# Nanobody swaps against Thiomicrorhabdus flagellar protein FliT

Target, FliT: MDSLEMIKLQLLSHSKNMLNAAQKKDWDRFAALESSWMTLLQHSVSCYGNQLMKIGEELIKDNQKIQACVASQQKKLLKELDKNTKNISSIKSYLK

Starting nanobody (both chains numbered sequentially): QVQLVESGGGLVQAGGSLRLSCAASGSTSNNDDVGWYRQAPGKERELVAAIKGDGSINYADSVKGRFTISRDNAKNTVYLQMNSLKPEDTAVYYCNFKILEIIDGNLRPVDYWGKGTPVTVSS

This is the structural model for those sequences.
Amino acid sequence: MDSLEMIKLQLLSHSKNMLNAAQKKDWDRFAALESSWMTLLQHSVSCYGNQLMKIGEELIKDNQKIQACVASQQKKLLKELDKNTKNISSIKSYLK
Amino acid sequence: QVQLVESGGGLVQAGGSLRLSCAASGSTSNNDDVGWYRQAPGKERELVAAIKGDGSINYADSVKGRFTISRDNAKNTVYLQMNSLKPEDTAVYYCNFKILEIIDGNLRPVDYWGKGTPVTVSS
């Protein structure tokens, strides 16, 4: 069983790695890290429960920054989709 | 989700005793904070006794030495033994579980409350 301090370090380290991947737009690495995040959270809560309250507050700050990075990427992808939709419409009109 | 059912309240003479029970159903753990609060008419809800997730126990100064909180993890039940009751202990008593849950990938505390059990202490 991991100690409370070990679990706090694992949570903080994983959170910082996810933020770093998002900031560098390394979405493959971000996805890999995100896939194991829930398992790490579930394990941590099962072991120490409410003793993680303070660290949970710290993790929210990283998550807010992560969400900003993800929202920016989503906005970029939506603009590219709009552009491609307009291109398809132009091609259809030309081929008439 | 967690449901809490309090029992054991009622009318008792000053100096008497009551034992309140709070049966929890749903996803709870021994690491949850559990406690009893009370609210007298026209007053704010106040902490009476709590067992923290690390096992430490806190009492309000007004009940120290008279009330004892305990839990039976096998029955998922929290108790409040109330001895040497006074008229000022008259209130509705509420059971509380504070559970740290994973919501949208974050650790967030969630409070669960029972509906309350009234206690009246006559002089």

All structures and outcomes here are computed, and none has been checked by experiment.

## Step 1: T28V + G53Y

Neither binder residue, Thr28 in CDR1 or Gly53 in CDR2, has a steady target contact. So, the variant versus the starting design: it is predicted to bind tighter, and becomes the reference.

Tyr53 packs against target Asn50 and Gln51, and binder Leu107 gains target Leu59. Val28 stays out of contact, so the ring's added surface is the likelier cause.

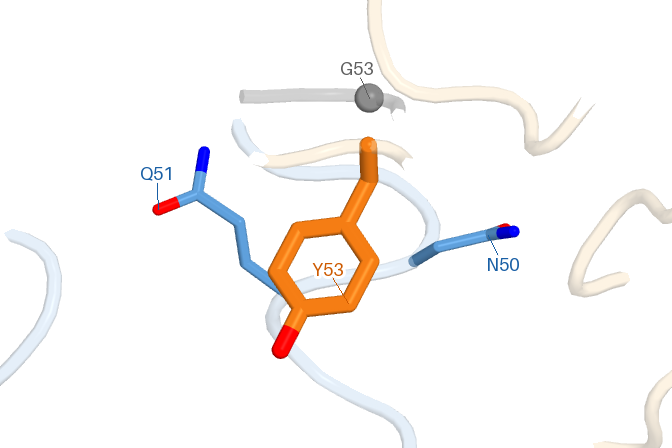
G53Y beside target Asn50 and Gln51, with the old side chain gray, the new one orange and target residues blue. These views use one predicted model apiece and draw its polar contacts as dashes; the text follows the consensus of the predictions, so the two can differ.

## Step 2: D32Q + G105K

Binder Asp32 (CDR1) grazes target Asn50, while Gly105 (CDR3) makes a backbone hydrogen bond to target Trp37. When these swaps are applied, predicted contact with the target strengthens, and both carry forward.

Lys105 keeps that bond, forms a salt bridge with target Glu34 and packs on Met38. Gln32 still only grazes Asn50. Lysine's charge and long stem plausibly outweigh binder Leu107 losing target Val45 and Gly56.

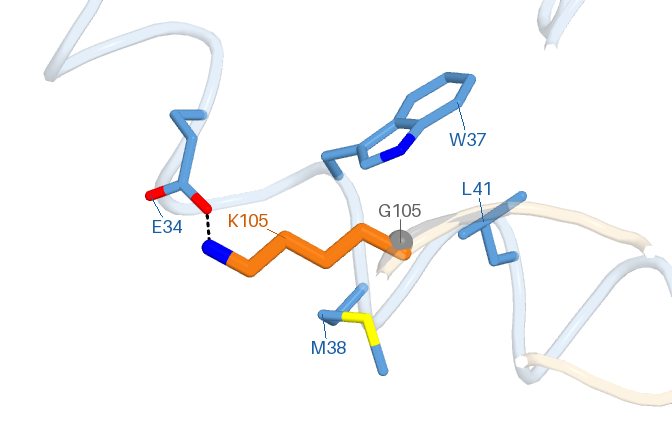
G105K with target Glu34, Trp37, Met38 and Leu41.

## Step 3: I99G + K105G

Binder Ile99 (CDR3) brushes target Asn50, and Lys105 engages Glu34, Trp37 and Met38. Here's what the pair does: it sharply lowers predicted affinity.

No reliable bound structure emerges. Earlier designs docked with Gly105, so suspicion falls on Gly99, which may loosen the base of the loop.

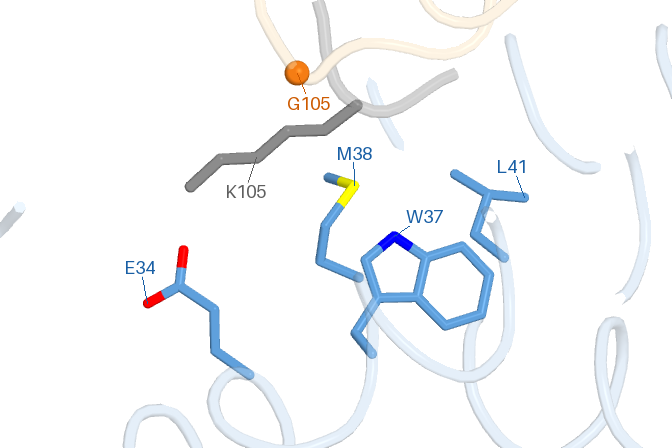
K105G with target Glu34, Trp37, Met38 and Leu41.

## Step 4: I99T + I102T

Binder Ile99 lies just against target Asn50, while Ile102 (CDR3) rests on the helical residues Met38, Leu41, Gln42 and Val45. If the binder takes on both threonines, its engagement will likely be impaired.

Thr99 still grazes Asn50. Thr102 loses Val45, although binder Leu100 picks it up. A smaller, polar side chain probably suits this greasy patch less well, but Thr99 may contribute.

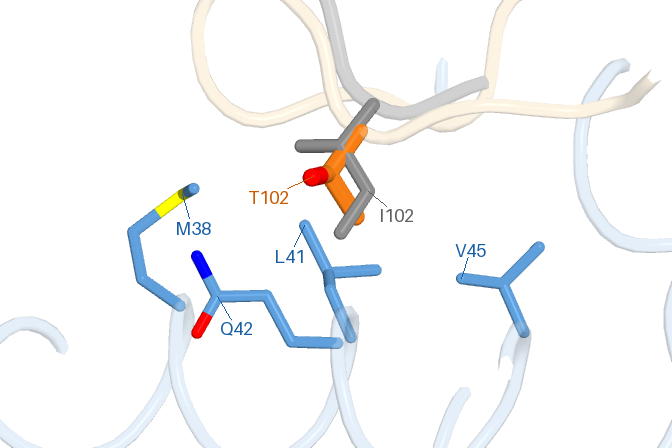
I102T with target Met38, Leu41, Gln42 and Val45.

## Step 5: N31I + D33K + P109L

In CDR1, binder Asn31 packs on target Tyr48 and bonds backbone to backbone with Asn50, to which Asp33 also hydrogen-bonds. Pro109 (CDR3) touches target Met53. Set against the reference, this variant is predicted to be a far weaker binder.

The model cannot place it confidently. Disrupting the polar contacts around Asn50 is a plausible cause, though no swap is isolated.

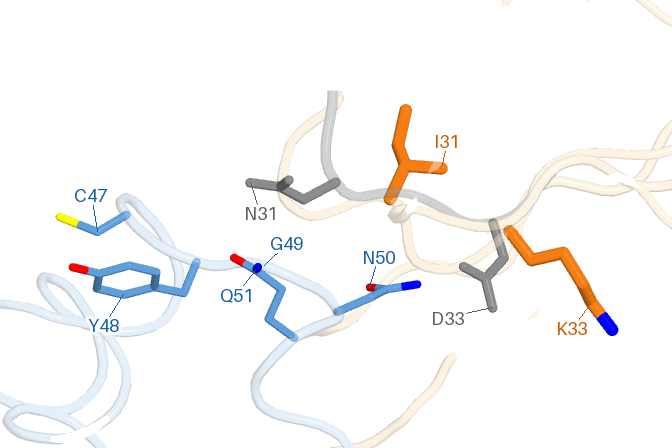
N31I + D33K, laid onto the earlier design's pose, with target Cys47, Tyr48, Gly49, Asn50 and Gln51.

## Step 6: Y53G + D104E

Binder Tyr53 covers target Asn50 and Gln51, and Asp104 (CDR3) skims Asn63. This form is expected to grip the target less tightly.

Neither new residue holds a steady contact, and binder Leu107 regaining target Val45 and Gly56 does not compensate. Losing the ring seems the main cost, consistent with step 1.

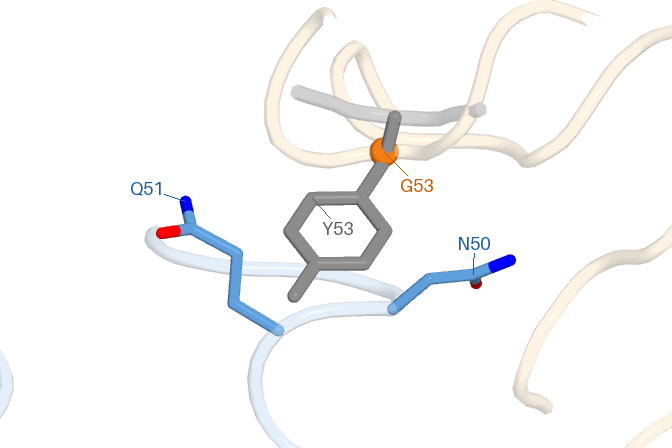
Y53G with target Asn50 and Gln51.

## Step 7: Y53G + K105G + R108E

Binder Tyr53 lies on target Asn50 and Gln51, Lys105 pairs with Glu34, and Arg108 (CDR3) packs on Ile60. So, this variant versus the reference: it is predicted to bind far more weakly.

Gly53 hardly reaches Gln51, Gly105 keeps only its backbone bond to Trp37, and Glu108 leaves the interface. Small gains at binder Asp33 and Leu107 apparently cannot replace the lost packing and salt bridge.

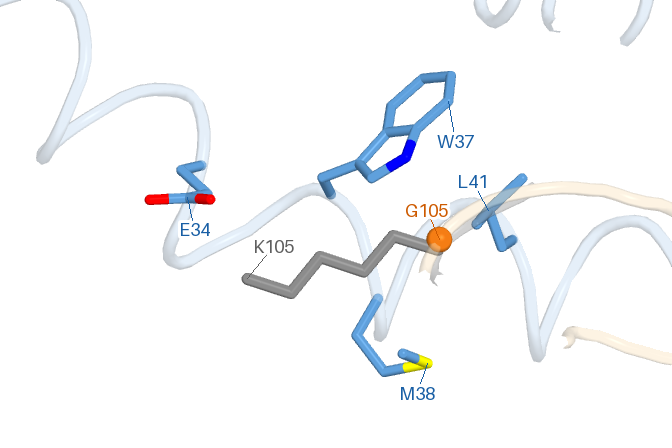
K105G with target Glu34, Trp37, Met38 and Leu41.

## Step 8: Y53G + K105G

Binder Tyr53 meets target Asn50 and Gln51, and Lys105 meets Glu34, Trp37 and Met38. When only these swaps are applied, contact should weaken.

Their side-chain contacts vanish, although binder Asp33, Asp54 and Leu107 add some packing. The drop is milder than in step 7, which differs only by R108E. Glutamate there therefore appears costly, perhaps through losing Ile60 or bringing negative charge near target Glu57.

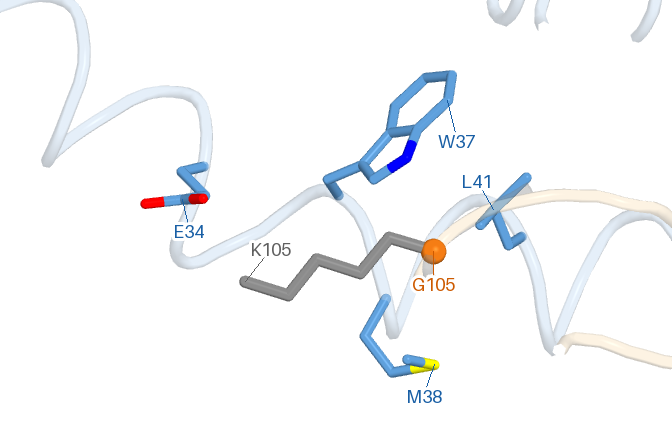
K105G with target Glu34, Trp37, Met38 and Leu41.

## Step 9: Y53G + N106P

Binder Tyr53 sits against target Asn50 and Gln51, and Asn106 (CDR3) against Ile60 and Asn63. Here's what these swaps do: they greatly lower computed affinity.

No dependable pose results. Other Gly53 variants still dock, suggesting that proline, which restricts the backbone and lacks an amide hydrogen, distorts the loop.

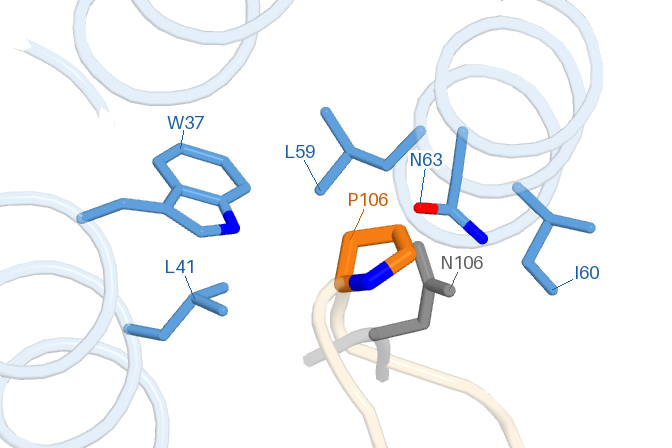
N106P with target Trp37, Leu41, Leu59, Ile60 and Asn63.

## Step 10: D33N + R108L

Binder Asp33 hydrogen-bonds to target Asn50, and Arg108 leans on Ile60. If the binder takes on these swaps, its engagement will likely be severely impaired.

Leu108 retains Ile60, but Asn33 only brushes Asn50 and Met53. Binder Asn31 shifts toward target Gln51, losing Tyr48 and its backbone bond with Asn50. The carboxylate may organize this CDR1 network, although losing arginine's charge could also matter.

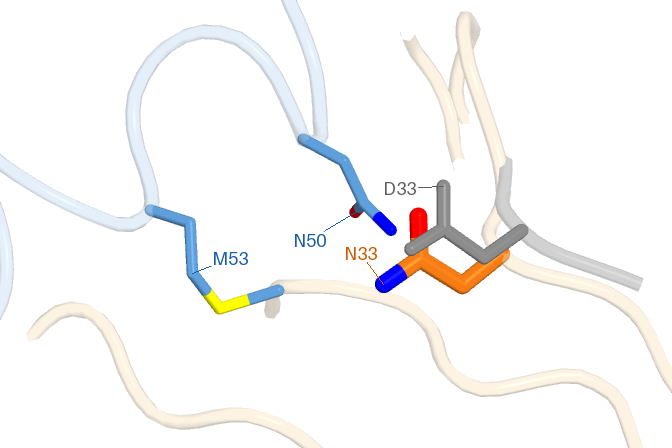
D33N with target Asn50 and Met53.

## Step 11: D33S + K98N + I102L

Binder Asp33 and the backbone of Lys98 (CDR3) both bond to target Asn50. Lys98 also packs on Met53, and Ile102 on the patch from Met38 to Val45. Set against the reference, the variant is a much weaker binder in the prediction.

Its placement is too uncertain to read contacts from. Several anchors change together, so none can be singled out.

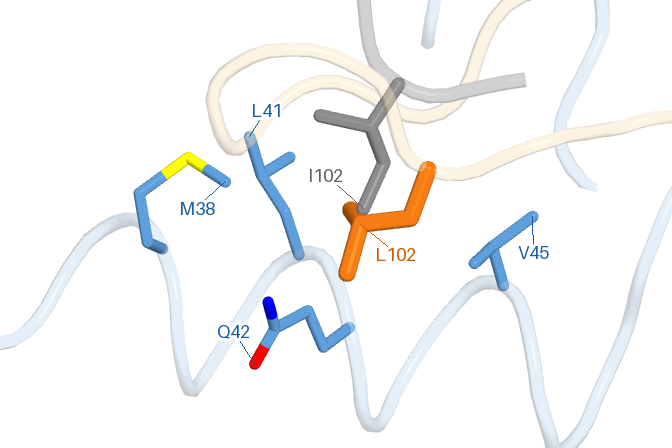
I102L, laid onto the earlier design's pose, with target Met38, Leu41, Gln42 and Val45.

## Step 12: Y53R + N106D

Binder Tyr53 packs on target Asn50 and Gln51, and Asn106 on Ile60 and Asn63. This form is modelled to grip the target far less tightly.

Arg53 packs on Asn50 and bonds to its backbone, and Asp106 adds a hydrogen bond to Asn63. However, binder Asp33 loses its Asn50 bond and Asn31 loses Tyr48. The new bonds may come at the expense of a better CDR1 arrangement.

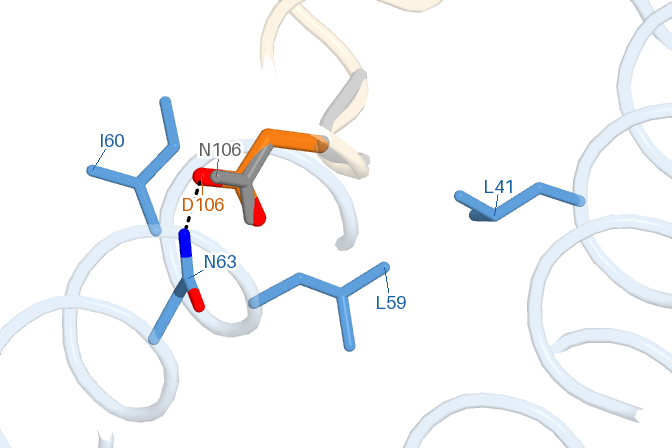
N106D with target Leu41, Leu59, Ile60 and Asn63.

## Step 13: K98S + I102L + R108W

Binder Lys98 engages target Asn50 and Met53, Ile102 covers Met38, Leu41, Gln42 and Val45, and Arg108 touches Ile60. So, this variant versus the reference: predicted binding is much weaker.

Ser98 keeps the backbone bond but loses Met53, Leu102 loses Val45, and Trp108 stays on Ile60. Binder Asn31 drops target Tyr48, and Leu107 trades Leu59 for Val45. Poorer hydrophobic fit is a reasonable explanation.

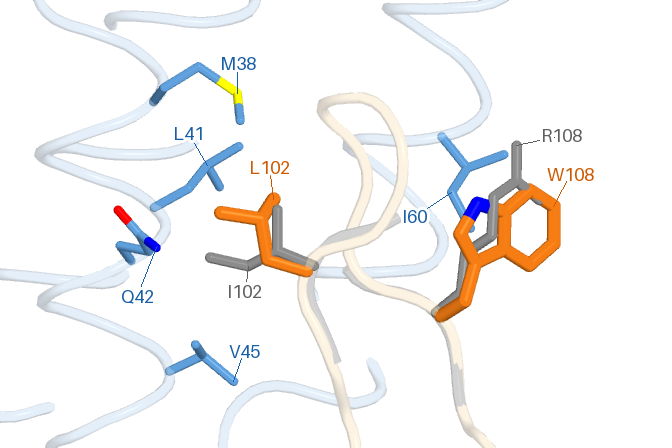
I102L + R108W with target Met38, Leu41, Gln42, Val45 and Ile60.

## Step 14: N31S + I99L + L100F

Binder Asn31 contacts target Tyr48 and Asn50, and Ile99 grazes Asn50. Leu100 (CDR3) nestles among Gly49, Asn50, Leu52 and Met53, with a backbone bond to Asn50. When these swaps are applied, contact should weaken dramatically.

The prediction settles on no convincing complex. Phenylalanine may be too bulky for leucine's niche, though the other swaps remain suspects.

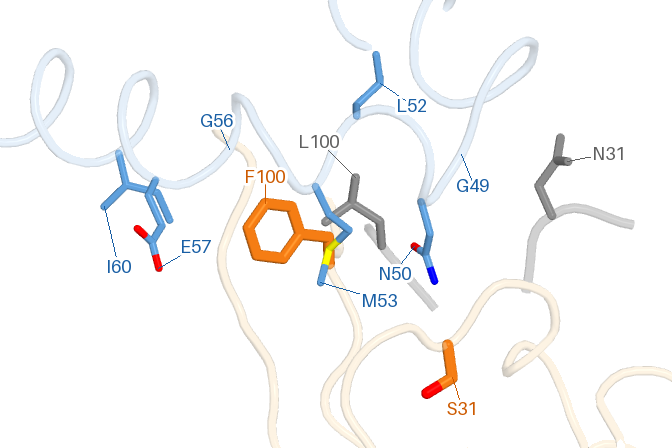
L100F + N31S with target Gly49, Asn50, Leu52, Met53, Gly56, Glu57 and Ile60.

## Step 15: N31I + K105L

Binder Asn31 sits by target Tyr48 and Asn50, and Lys105 bridges to Glu34. Here's what the pair does: it cuts predicted affinity steeply.

No trustworthy pose is found. Leucine cannot form the salt bridge, but neither can glycine, which permits docking. With step 5, this suggests that branched, nonpolar Ile31 fits poorly.

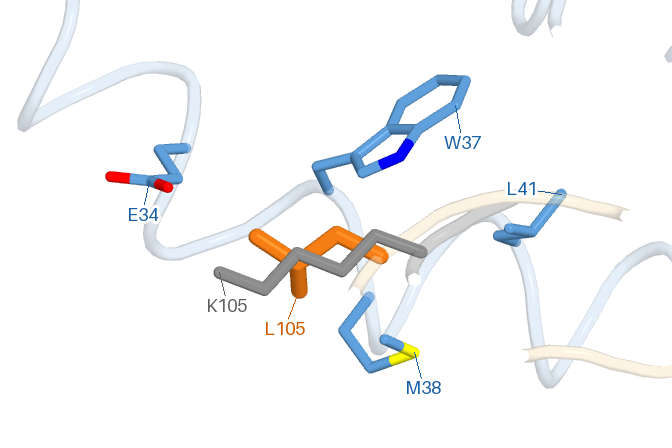
K105L with target Glu34, Trp37, Met38 and Leu41.

## Step 16: I99T + K105W

Binder Ile99 skims target Asn50, and Lys105 contacts Glu34, Trp37 and Met38. If the binder takes on these swaps, its engagement will likely be greatly impaired.

Thr99 still grazes Asn50. Trp105 packs on Trp37 and Met38 and keeps the backbone bond, but the salt bridge disappears, as does binder Asp33's bond to Asn50. Aromatic packing apparently does not repay those losses, though Thr99 may share the cost.

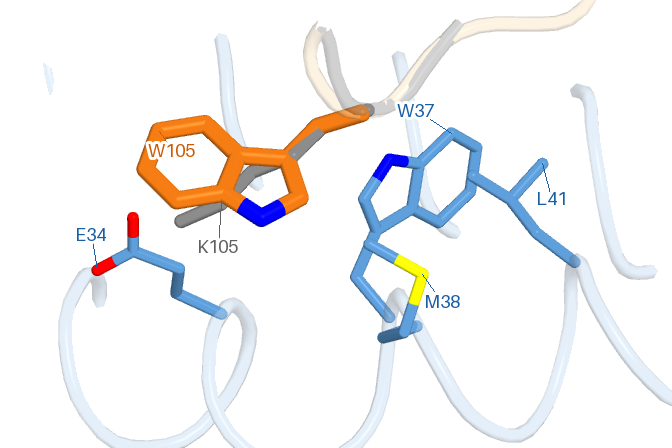
K105W with target Glu34, Trp37, Met38 and Leu41.

## Step 17: Q32D + N58D + P109I

Binder Gln32 brushes target Asn50, Asn58 (CDR2) has no steady contact, and Pro109 rests on Met53. Set against the reference, this variant is predicted to be a stronger binder, and replaces it.

Ile109 spans Met53 and Ile60, while binder Leu107 gains Gly56 and Ile60. Binder Asn31 now hydrogen-bonds to the Asn50 backbone in place of its earlier contacts, and Leu100 loses Gly49. Asp32 and Asp58 add no contacts, so broader hydrophobic coverage is the likeliest reason.

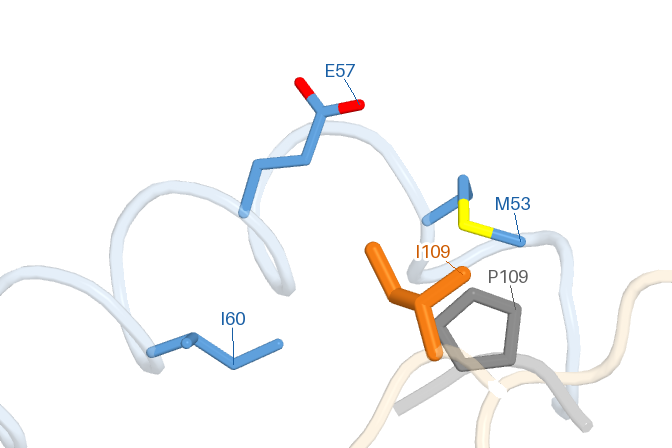
P109I with target Met53, Glu57 and Ile60.

## What the target wants

The best design comes from step 17 and is predicted to bind far better than the start. It carries T28V + G53Y + N58D + G105K + P109I, with position 32 back to aspartate.

Final sequence: QVQLVESGGGLVQAGGSLRLSCAASGSVSNNDDVGWYRQAPGKERELVAAIKYDGSIDYADSVKGRFTISRDNAKNTVYLQMNSLKPEDTAVYYCNFKILEIIDKNLRIVDYWGKGTPVTVSS

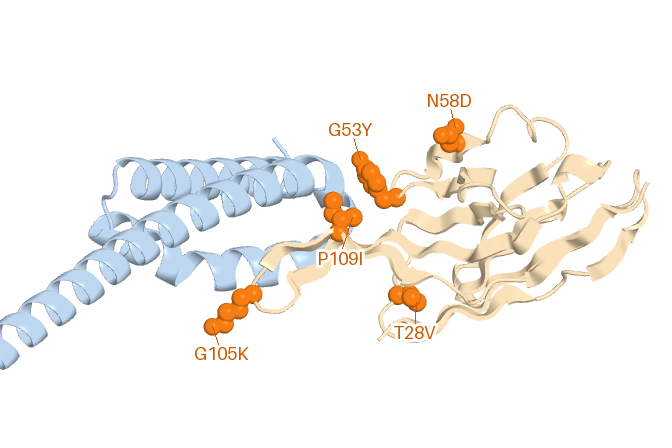
The final complex, target pale blue and binder pale orange, with side chains that differ from the start as orange spheres.

The predictions favor a polar network around target Asn50, supplied by binder Asn31, Asp33 and the backbones of Lys98 and Leu100, with Tyr53 packed alongside. Binder Asn106 adds a hydrogen bond to target Asn63.

On the target's helices they favor aliphatic side chains from the binder: Leu100 on Leu52 and Met53, Ile102 on Met38, Leu41 and Val45, Leu107 on Leu41, Leu59 and Ile60, and Ile109 on Met53 and Ile60. They also favor keeping Ile99, Arg108 and Lys105, although the last's salt bridge to target Glu34 is not a steady feature of the final model.

Most swaps are tested in combination, so the cautions are provisional. The predictions disfavor disturbing binder Asn31 or Asp33, shrinking positions 53, 98 or 102, and placing glycine at 99, phenylalanine at 100, proline at 106 or glutamate at 108.